# Swap by swap: a minibinder for a WG repeat-containing protein

The target was a WG repeat-containing protein from Bacteroidales.

Target sequence: MKTKTVLIVLLCLSACVYAQDSKLYKYYPDFIKDESLSGFMDVNGKIIIPAGKYADIFTDEFDKIAFVSIRGRQGIYAIDRNEQILFQVYNYEVFPDKITNGLFRIIENDKMGFANMDGQIVIKPQYKFVYPFQKNGYAIFCENGIWTKLDNEHLVLKGKWGAIDRKGTVIISPVYDGGSENYLKKDGKRYRLNSAGELILK

Starting binder: MSELSLEFKKKVREELKEYFEEAGIDDISDYHLMAKRKGDKRYFRFQDDDTDIIVIADEEDKIIDFKIFPDGQ

Backbone model:
């Protein structure tokens, strides 16, 4: 290989690396007129994603993924830097799921799983419902269930509840009658997980 | 966005003072603010590492509902 060819390849690799490190930043053309109209610009203020291309942008600093809504399409989606839709993000009200320890809930075909801020699916969609991960590193889930009317305004998921770790490994089998973000319920009693994955009467 | 965030946080703290005191929330000054309109409502989200607060207001910015997560504290 000639020395000139090696030098050219190295310079190209260096330039590509520096260009790929730039984050995009959310901007508003006229916040007073429309506080929902936003886009993404680079560090130099060059418009990369024009304002209004997405119905909503929920991400302030676009590193690897951003959360957006799309006109004519229900839900909130994660996109990559090529504006490819990666997956649907779990949402409540008008906002995307909270990011907890770098993980957030995703949905596909009425099943829930988890992804990270690199845009990687960490736990494939497989649960009828799963709560966000607790600080202790566990999440409470219902594998299968039926949404049942609790009262005129609320539904409850009737099913069996268990717990998983950050890899999606079942650590508490789904044999509990109720679940919340931080406890399992059976026979009128509530149990929380300690950091060792042991159930403790709450 | 910064100016709106700070002034709006002050407004929310003053208007919801009794509810925040009942929930054990002392100060939201460092909370990240997100705001969206949908229909005739405005939705505000205030969050830190532990707490997520959603405030819902009408077209005149009168607070009509709020939710604090995790619930059942």
């Amino acid at each position: 290989m000639k020395t000139k060819t090696v030098l050219i390849v190295l310079l190209c690799l260096s330039a590509c690396v520096y260009a790929q490190d730039s984050k995009l930043y959310k901007y508003y053309p006229d916040f007073i007129k429309d506080e929902s109209l936003s886009g993404f610009m680079d560090v130099n203020g060059k418009i990369i994603i024009p304002a209004g291309k997405y119905a909503d942008i929920f991400t302030d600093e676009f590193d690897k993924i951003a959360f957006v809504s799309i006109r004519g399409r229900q839900g909130i989606y994660a996109i990559d830097r090529n504006e490819q839709i990666l997956f649907q993000v779990y949402n409540y009200e008008v906002f995307p799921d909270k990011i907890t320890n770098g993980l957030f809930r995703i949905i596909e075909n009425d099943k829930m799983g988890f992804a990270n801020m690199d845009g990687q699916i960490v736990i494939k969609p497989q649960y009828k419902f799963v709560y966000p991960f607790q600080k202790n590193g566990y999440a409470i889930f219902c594998e299968n269930g039926i949404w049942t009317k609790l009262d005129n305004e609320h539904l409850v998921l009737k099913g069996k509840w268990g717990a998983i770790d950050r890899k999606g490994t079942v650590i508490i089998s789904p044999v509990y009658d109720g679940g919340s973000e931080n406890y399992l319920k059976k026979d009128g009693k509530r149990y929380r997980l300690n950091s060792a994955g042991e159930l403790i009467l709450k | 966005m910064s100016e709106l965030s700070l002034e709006f946080k002050k407004k929310v703290r003053e208007e919801l003072k009794e509810y925040f005191e009942e929930a054990g929330i002392d100060d939201i000054s460092d909370y990240h603010l997100m705001a969206k309109r949908k229909g005739d409502k405005r939705y505000f989200r205030f969050q830190d590492d532990d707490t997520d607060i959603i405030v819902i207001a009408d077209e005149e910015d009168k607070i009509i509902d709020f939710k604090i997560f995790p619930d059942g504290q």

All structures here were computed, and the effects on binding are estimates drawn from them, untested by experiment.

## Trial 1: L4K

Swapping L4 for lysine in the binder's first helix left predicted binding essentially unchanged. Neither side chain made lasting contact with the target. Elsewhere, binder I54 lost its packing against target E93 and F95 at no evident cost. The starting design remained the parent, the best design so far and the basis for the next trial.

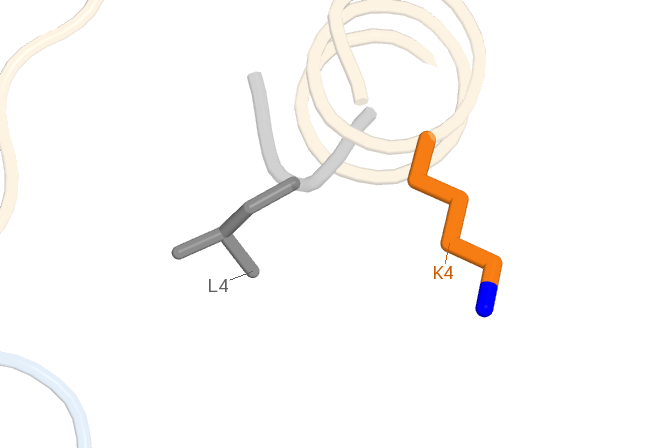
L4K with the old binder overlaid on the new pose, the old side chain gray and the new one orange; target residues, blue in close-ups, are too distant to appear. Only one of the repeated predictions is pictured each time, with dashes for its possible hydrogen bonds; the text follows the consensus of the predictions, so the two can differ.

## Trial 2: L4Q, D48S and T51V

L4Q in the helix, together with the loop swaps D48S and T51V, greatly improved predicted binding, and this design became the parent. The binder shifted. Where leucine had been idle, Q4 hydrogen-bonded to target D30 and the backbone of F31, and lay against F31 and I32. Binder S5 and F8 also settled onto F31.

In the loop, S48 lost the backbone hydrogen bond that D48 had made to target K98, and V51 gave up threonine's faint contact with that lysine. The newly engaged helix is a plausible source of the gain, but no swap was tested alone.

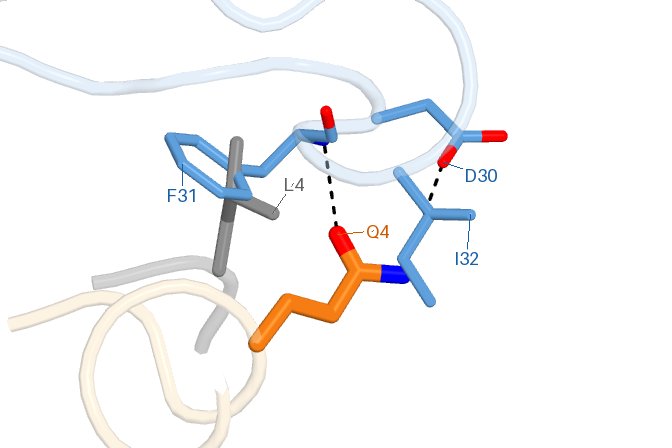
L4Q beside target D30, F31 and I32, with the old binder overlaid on the new pose.

## Trial 3: Y43I, F44R and Q73E

Predicted binding was reduced by Y43I and F44R in strand 2, combined with Q73E at the C-terminus. I43 still touched target V94 and F95, R44 replaced packing against target E35 with a salt bridge, and position 73 stayed out of contact. Losses appeared elsewhere, including binder S5's contact with target F31 and binder L33's backbone hydrogen bond to target K26. The two aromatic rings may help shape the binding face, though their effects were not separated.

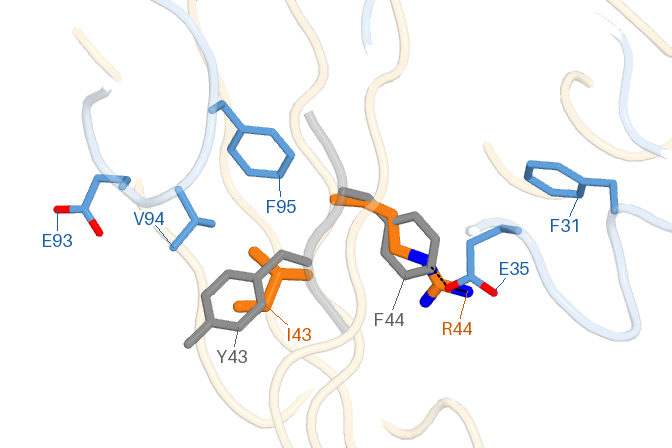
Y43I and F44R with target F31, E35, E93, V94 and F95.

## Trial 4: R42Q

The single swap R42Q in strand 2 sharply reduced predicted binding. Arginine had formed a salt bridge with target E35, whereas the shorter, neutral glutamine found no stable partner. The binder moved, and its Q4 lost hold of target F31 and I32. This suggests that the charge pair also helped position the helix.

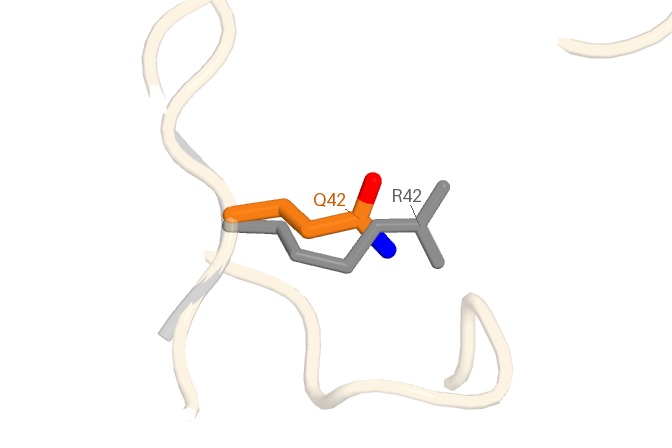
R42Q with the old binder overlaid on the new pose and no target residue near enough to show.

## Trial 5: Q4F, Q47D, S48Q and V51Y

This trial combined Q4F in the helix, Q47D in strand 2, and S48Q and V51Y in the following loop. Predicted binding was greatly reduced. The variant could not be placed reliably on the target, so its contacts are unknown. In the parent, Q4 had engaged target D30, F31 and I32, while Q47 and S48 only grazed target K98. The blame cannot be assigned to any one swap.

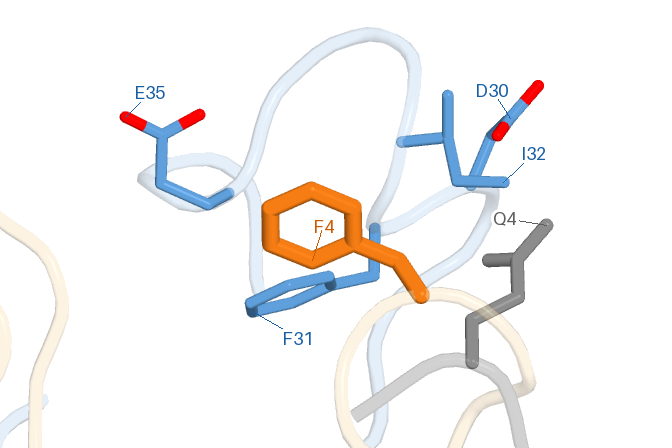
Q4F overlaid on the parent's pose, near target D30, F31, I32 and E35.

## Trial 6: R45W

With R45W in strand 2, predicted binding was much reduced. Arginine had rested against target F95 and hydrogen-bonded to the backbone of P96. Tryptophan packed against target Y92, F95 and P96 but lost that bond, and binder S5 and L33 lost their respective contacts with target F31 and K26. A rigid ring apparently could not replace a flexible side chain that offers both packing and hydrogen bond donors at its tip.

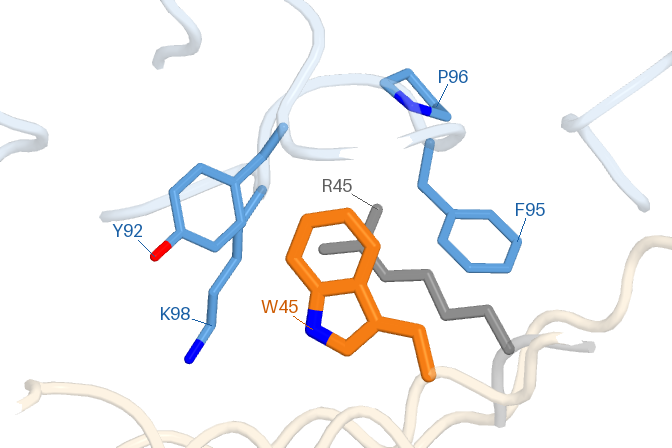
R45W among target Y92, F95, P96 and K98.

## Trial 7: R37Y, Q47D and F69I

R37Y, Q47D and F69I, in strands 1, 2 and 4, together reduced predicted binding severely. No dependable binding arrangement emerged. The parent's R37 had formed salt bridges with target D34 and E35 and a hydrogen bond to the backbone of K33, while Q47 and F69 had made only glancing contacts. Losing arginine beside that acidic loop is a likely contributor, although it was not isolated.

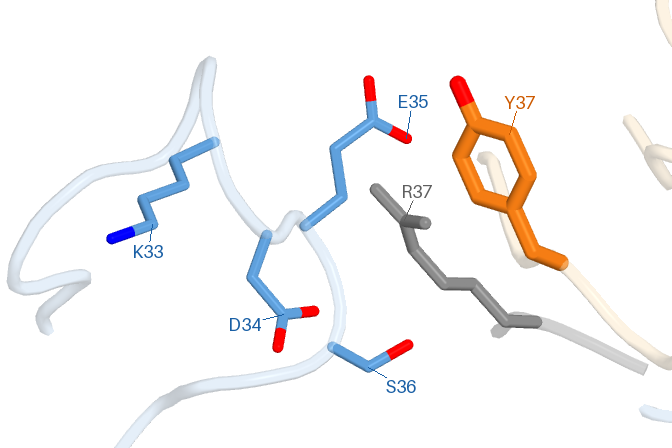
R37Y with target K33, D34, E35 and S36.

## Trial 8: D50S

D50S, in the loop between strands 2 and 3, reduced predicted binding. The aspartate had formed a salt bridge with target K135, and serine made no lasting contact. Since nothing else changed at the interface, the missing charge pair is the simplest explanation.

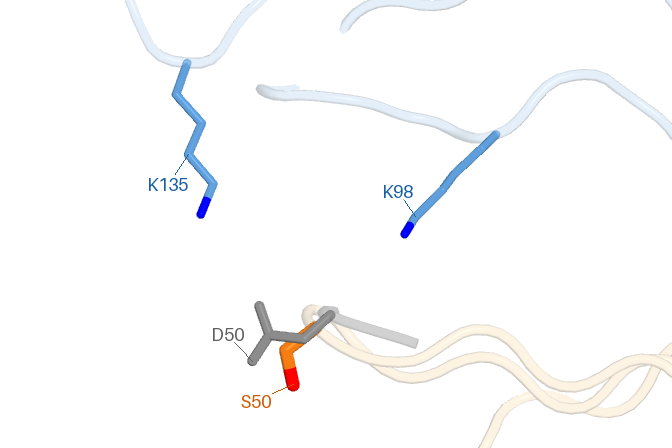
D50S near target K98 and K135.

## Trial 9: Q4I, K36I, R37E and R45V

A large reduction in predicted binding followed Q4I in the helix, K36I and R37E in strand 1, and R45V in strand 2. The modeled complex was too uncertain to interpret. In the parent, K36 had paired with target D56, R37 had paired with target D34 and E35, and Q4 and R45 had hydrogen-bonded to the target's backbone. Stripping positive charges and adding a negative one probably suited this acidic surface poorly.

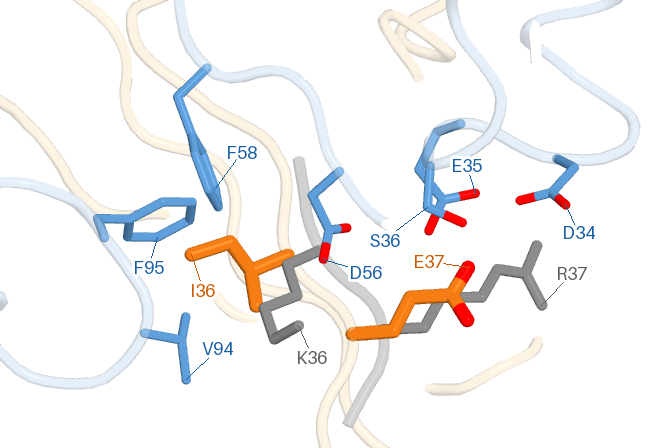
K36I and R37E overlaid on the parent's pose, with target residues including D34, E35, D56 and F95.

## Trial 10: L33I, R37K and S48T

L33I and R37K in strand 1, along with S48T in the loop, strongly reduced predicted binding. I33 lost leucine's packing against target F31 and its backbone hydrogen bond to target K26. K37 merely brushed target E35, without arginine's salt bridges, and T48 made no stable contact. The binder shifted, drawing its Q4 away from target F31 and I32. Each swap preserved its chemical class, so side-chain shape and reach seem to matter in at least one of these places.

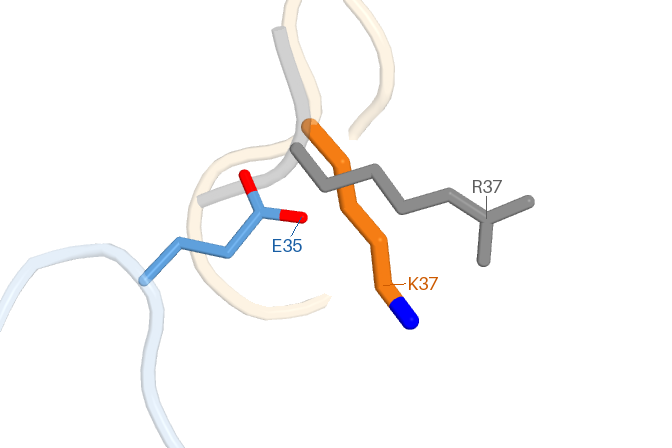
R37K beside target E35, with the old binder overlaid on the new pose.

## Trial 11: I54M

With I54M in strand 3, predicted binding improved, and the swap was carried forward. Isoleucine had touched target Y92, whereas methionine reached target F95. Binder K36 also gained contact with F95, and the backbone of binder S48 formed a hydrogen bond to target K98. The longer, unbranched side chain may fit more easily around the F95 ring.

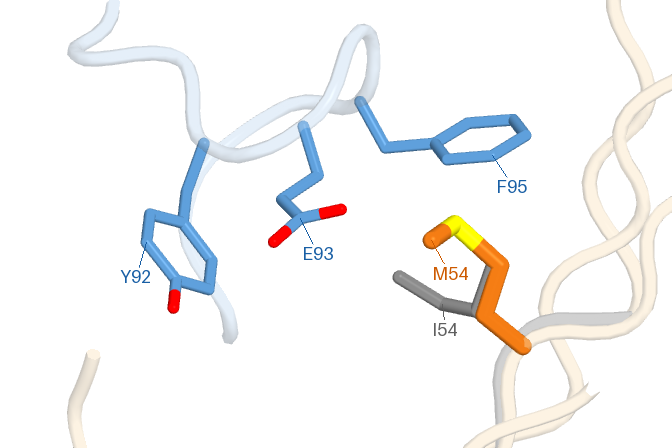
I54M with target Y92, E93 and F95.

## Trial 12: D52F

D52F, also in strand 3, greatly reduced predicted binding. Aspartate had only skimmed target K98, and phenylalanine packed against it. However, binder S48 lost its backbone hydrogen bond to K98, binder H32 lost its bond to the backbone of target F58, and binder R37 left target S36. The bulky ring may have gained its contact by disturbing more useful ones.

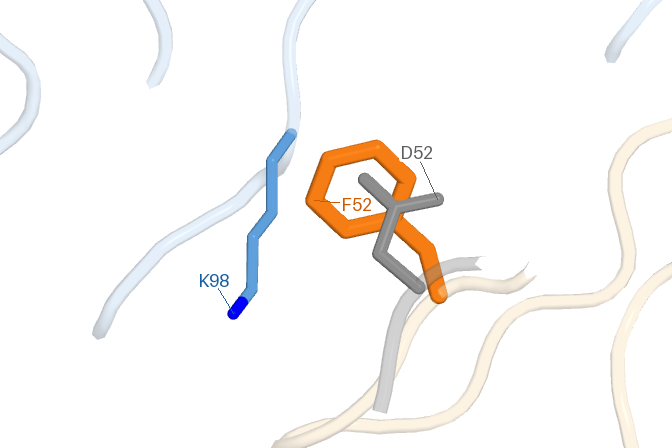
D52F next to target K98.

## Trial 13: S5V, A57M, D71E and G72E

The next trial joined S5V in the helix with A57M in strand 3 and D71E and G72E in the tail. Predicted binding improved, and all four swaps passed into the new parent. Serine had touched only target F31, while valine reached Y28 as well. Binder Q4's hydrogen bond to target D30, missing from the previous parent's model, reappeared. M57, E71 and E72 made no persistent target contacts. A nonpolar valine against two aromatic rings is an appealing explanation, but the other swaps may have contributed.

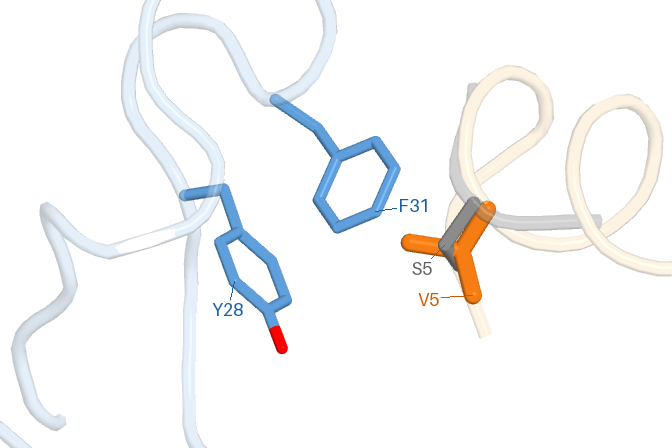
S5V beside target Y28 and F31.

## Trial 14: M34V

Predicted binding was heavily reduced by M34V in strand 1. Methionine had spanned target F58, F95 and P96, and the shorter valine missed P96. Binder K36 also came off F95, while binder S48 and D49 lost their backbone hydrogen bonds to target K98. This hydrophobic patch appears to need length as well as nonpolar character.

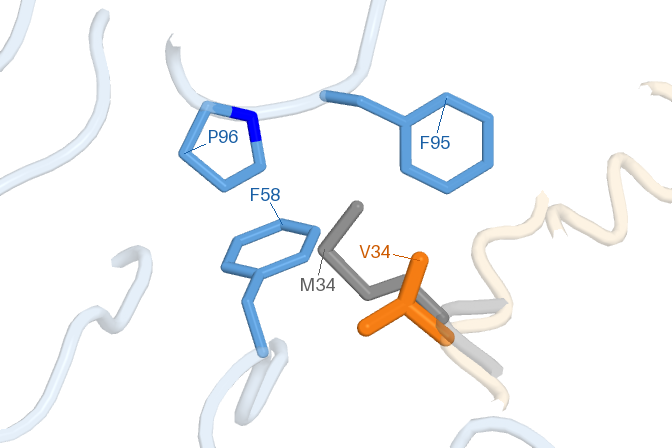
M34V with target F58, F95 and P96.

## Trial 15: A35M

One position along strand 1, A35M reduced predicted binding. Alanine had sat against target E35, but methionine met target F31 instead, and the binder shifted. Some new packing formed along target residues 92 to 94, while binder Q4 lost contacts with target D30 and F31, and binder H32 lost its bond to target F58. A small residue here probably lets the binder sit close.

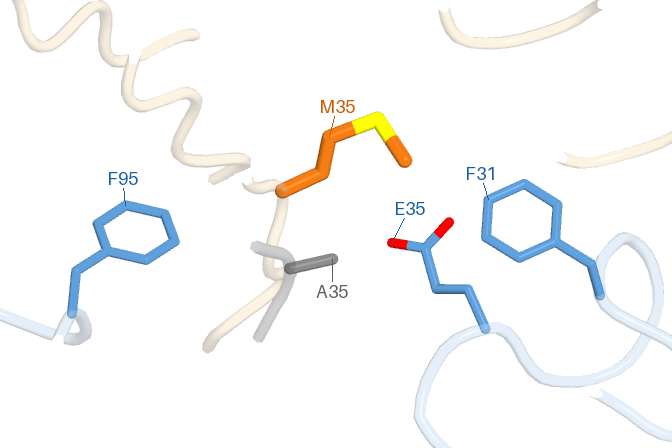
A35M near target F31, E35 and F95.

## Trial 16: Q4H

Predicted binding was about the same after Q4H in the helix, so the parent kept glutamine. Histidine preserved the packing against target F31 and I32 but lost the hydrogen bonds to their backbones and to target D30. Packing may therefore matter more than those bonds at this position.

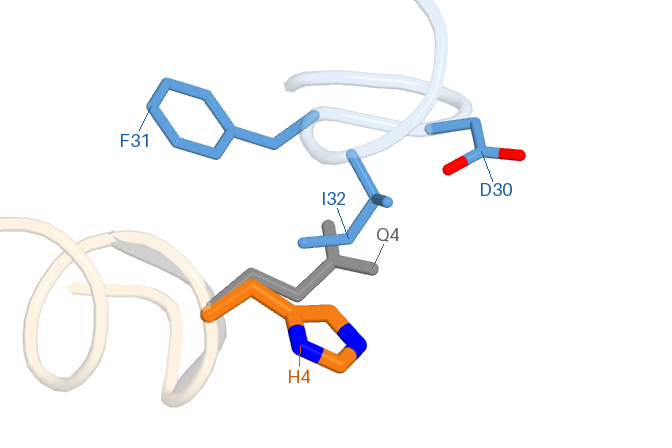
Q4H with target D30, F31 and I32.

## Trial 17: D49V

The loop swap D49V made no appreciable difference to predicted binding and was not kept. Both residues hydrogen-bonded to target K98 through their own backbone, which probably explains why such different side chains were tolerated.

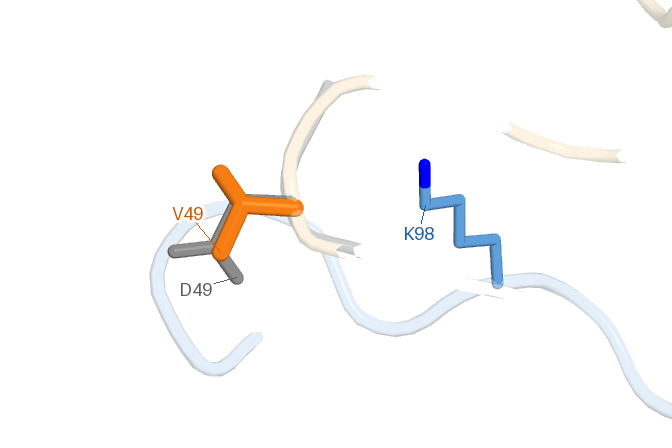
D49V beside target K98.

## Trial 18: F8M, Y43F and F44L

F8M in the helix, with Y43F and F44L in strand 2, reduced predicted binding by a wide margin. M8 still met target F31, and F43 still met target V94 and F95. L44 lost phenylalanine's packing against target E35 and only grazed F95. Binder R37 left target S36, although other contacts formed nearby. These modest changes do not readily explain so large a loss.

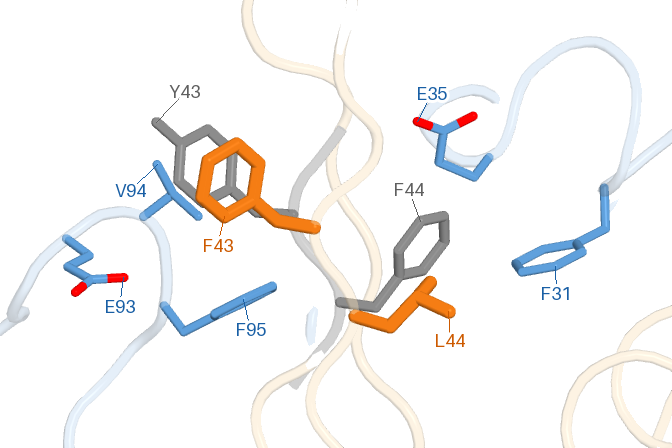
Y43F and F44L with target F31, E35, E93, V94 and F95.

## The final design

The best design came from trial 13 and carried L4Q, S5V, D48S, T51V, I54M, A57M, D71E and G72E. Its predicted binding was greatly improved over the start, and its interface was modeled with confidence.

Final binder: MSEQVLEFKKKVREELKEYFEEAGIDDISDYHLMAKRKGDKRYFRFQSDDVDIMVIMDEEDKIIDFKIFPEEQ

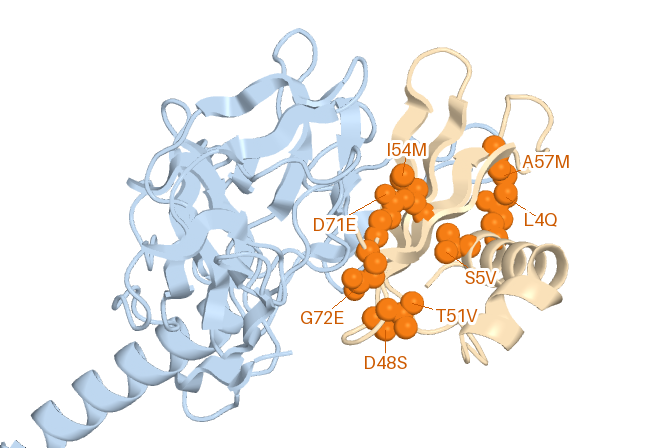
The final complex, with the target pale blue, the binder pale orange and the side chains that differ from the start shown as orange spheres.

## What this target wants from a binder

The predictions favor long, flexible, nonpolar side chains around target F95. Methionine did better than a branched residue at both binder positions 34 and 54, with M34 also reaching target F58 and P96. Binder Y43 and R45 complete this patch, and the arginine adds hydrogen bonds to the target's backbone.

Around that center, the models favor complementary charges: binder R42 and R37 against the target's D34 and E35 loop, binder K36 against target D56, and binder D50 against target K135. Single swaps support R42 and D50, while the evidence for K36 and R37 comes from combined changes.

The favored designs also bring the first helix onto target Y28, F31 and I32, with glutamine or histidine at binder position 4, valine at 5 and phenylalanine at 8. Binder positions 48 and 49 hold target K98 through their backbone, and position 49 accepted a very different side chain.

The predictions argue against neutralizing the salt bridges, shortening M34, or adding bulk such as methionine at binder position 35, tryptophan at 45 or phenylalanine at 52. They also suggest caution with Y43 and F44, since both trials that replaced this pair, each alongside another swap, reduced predicted binding.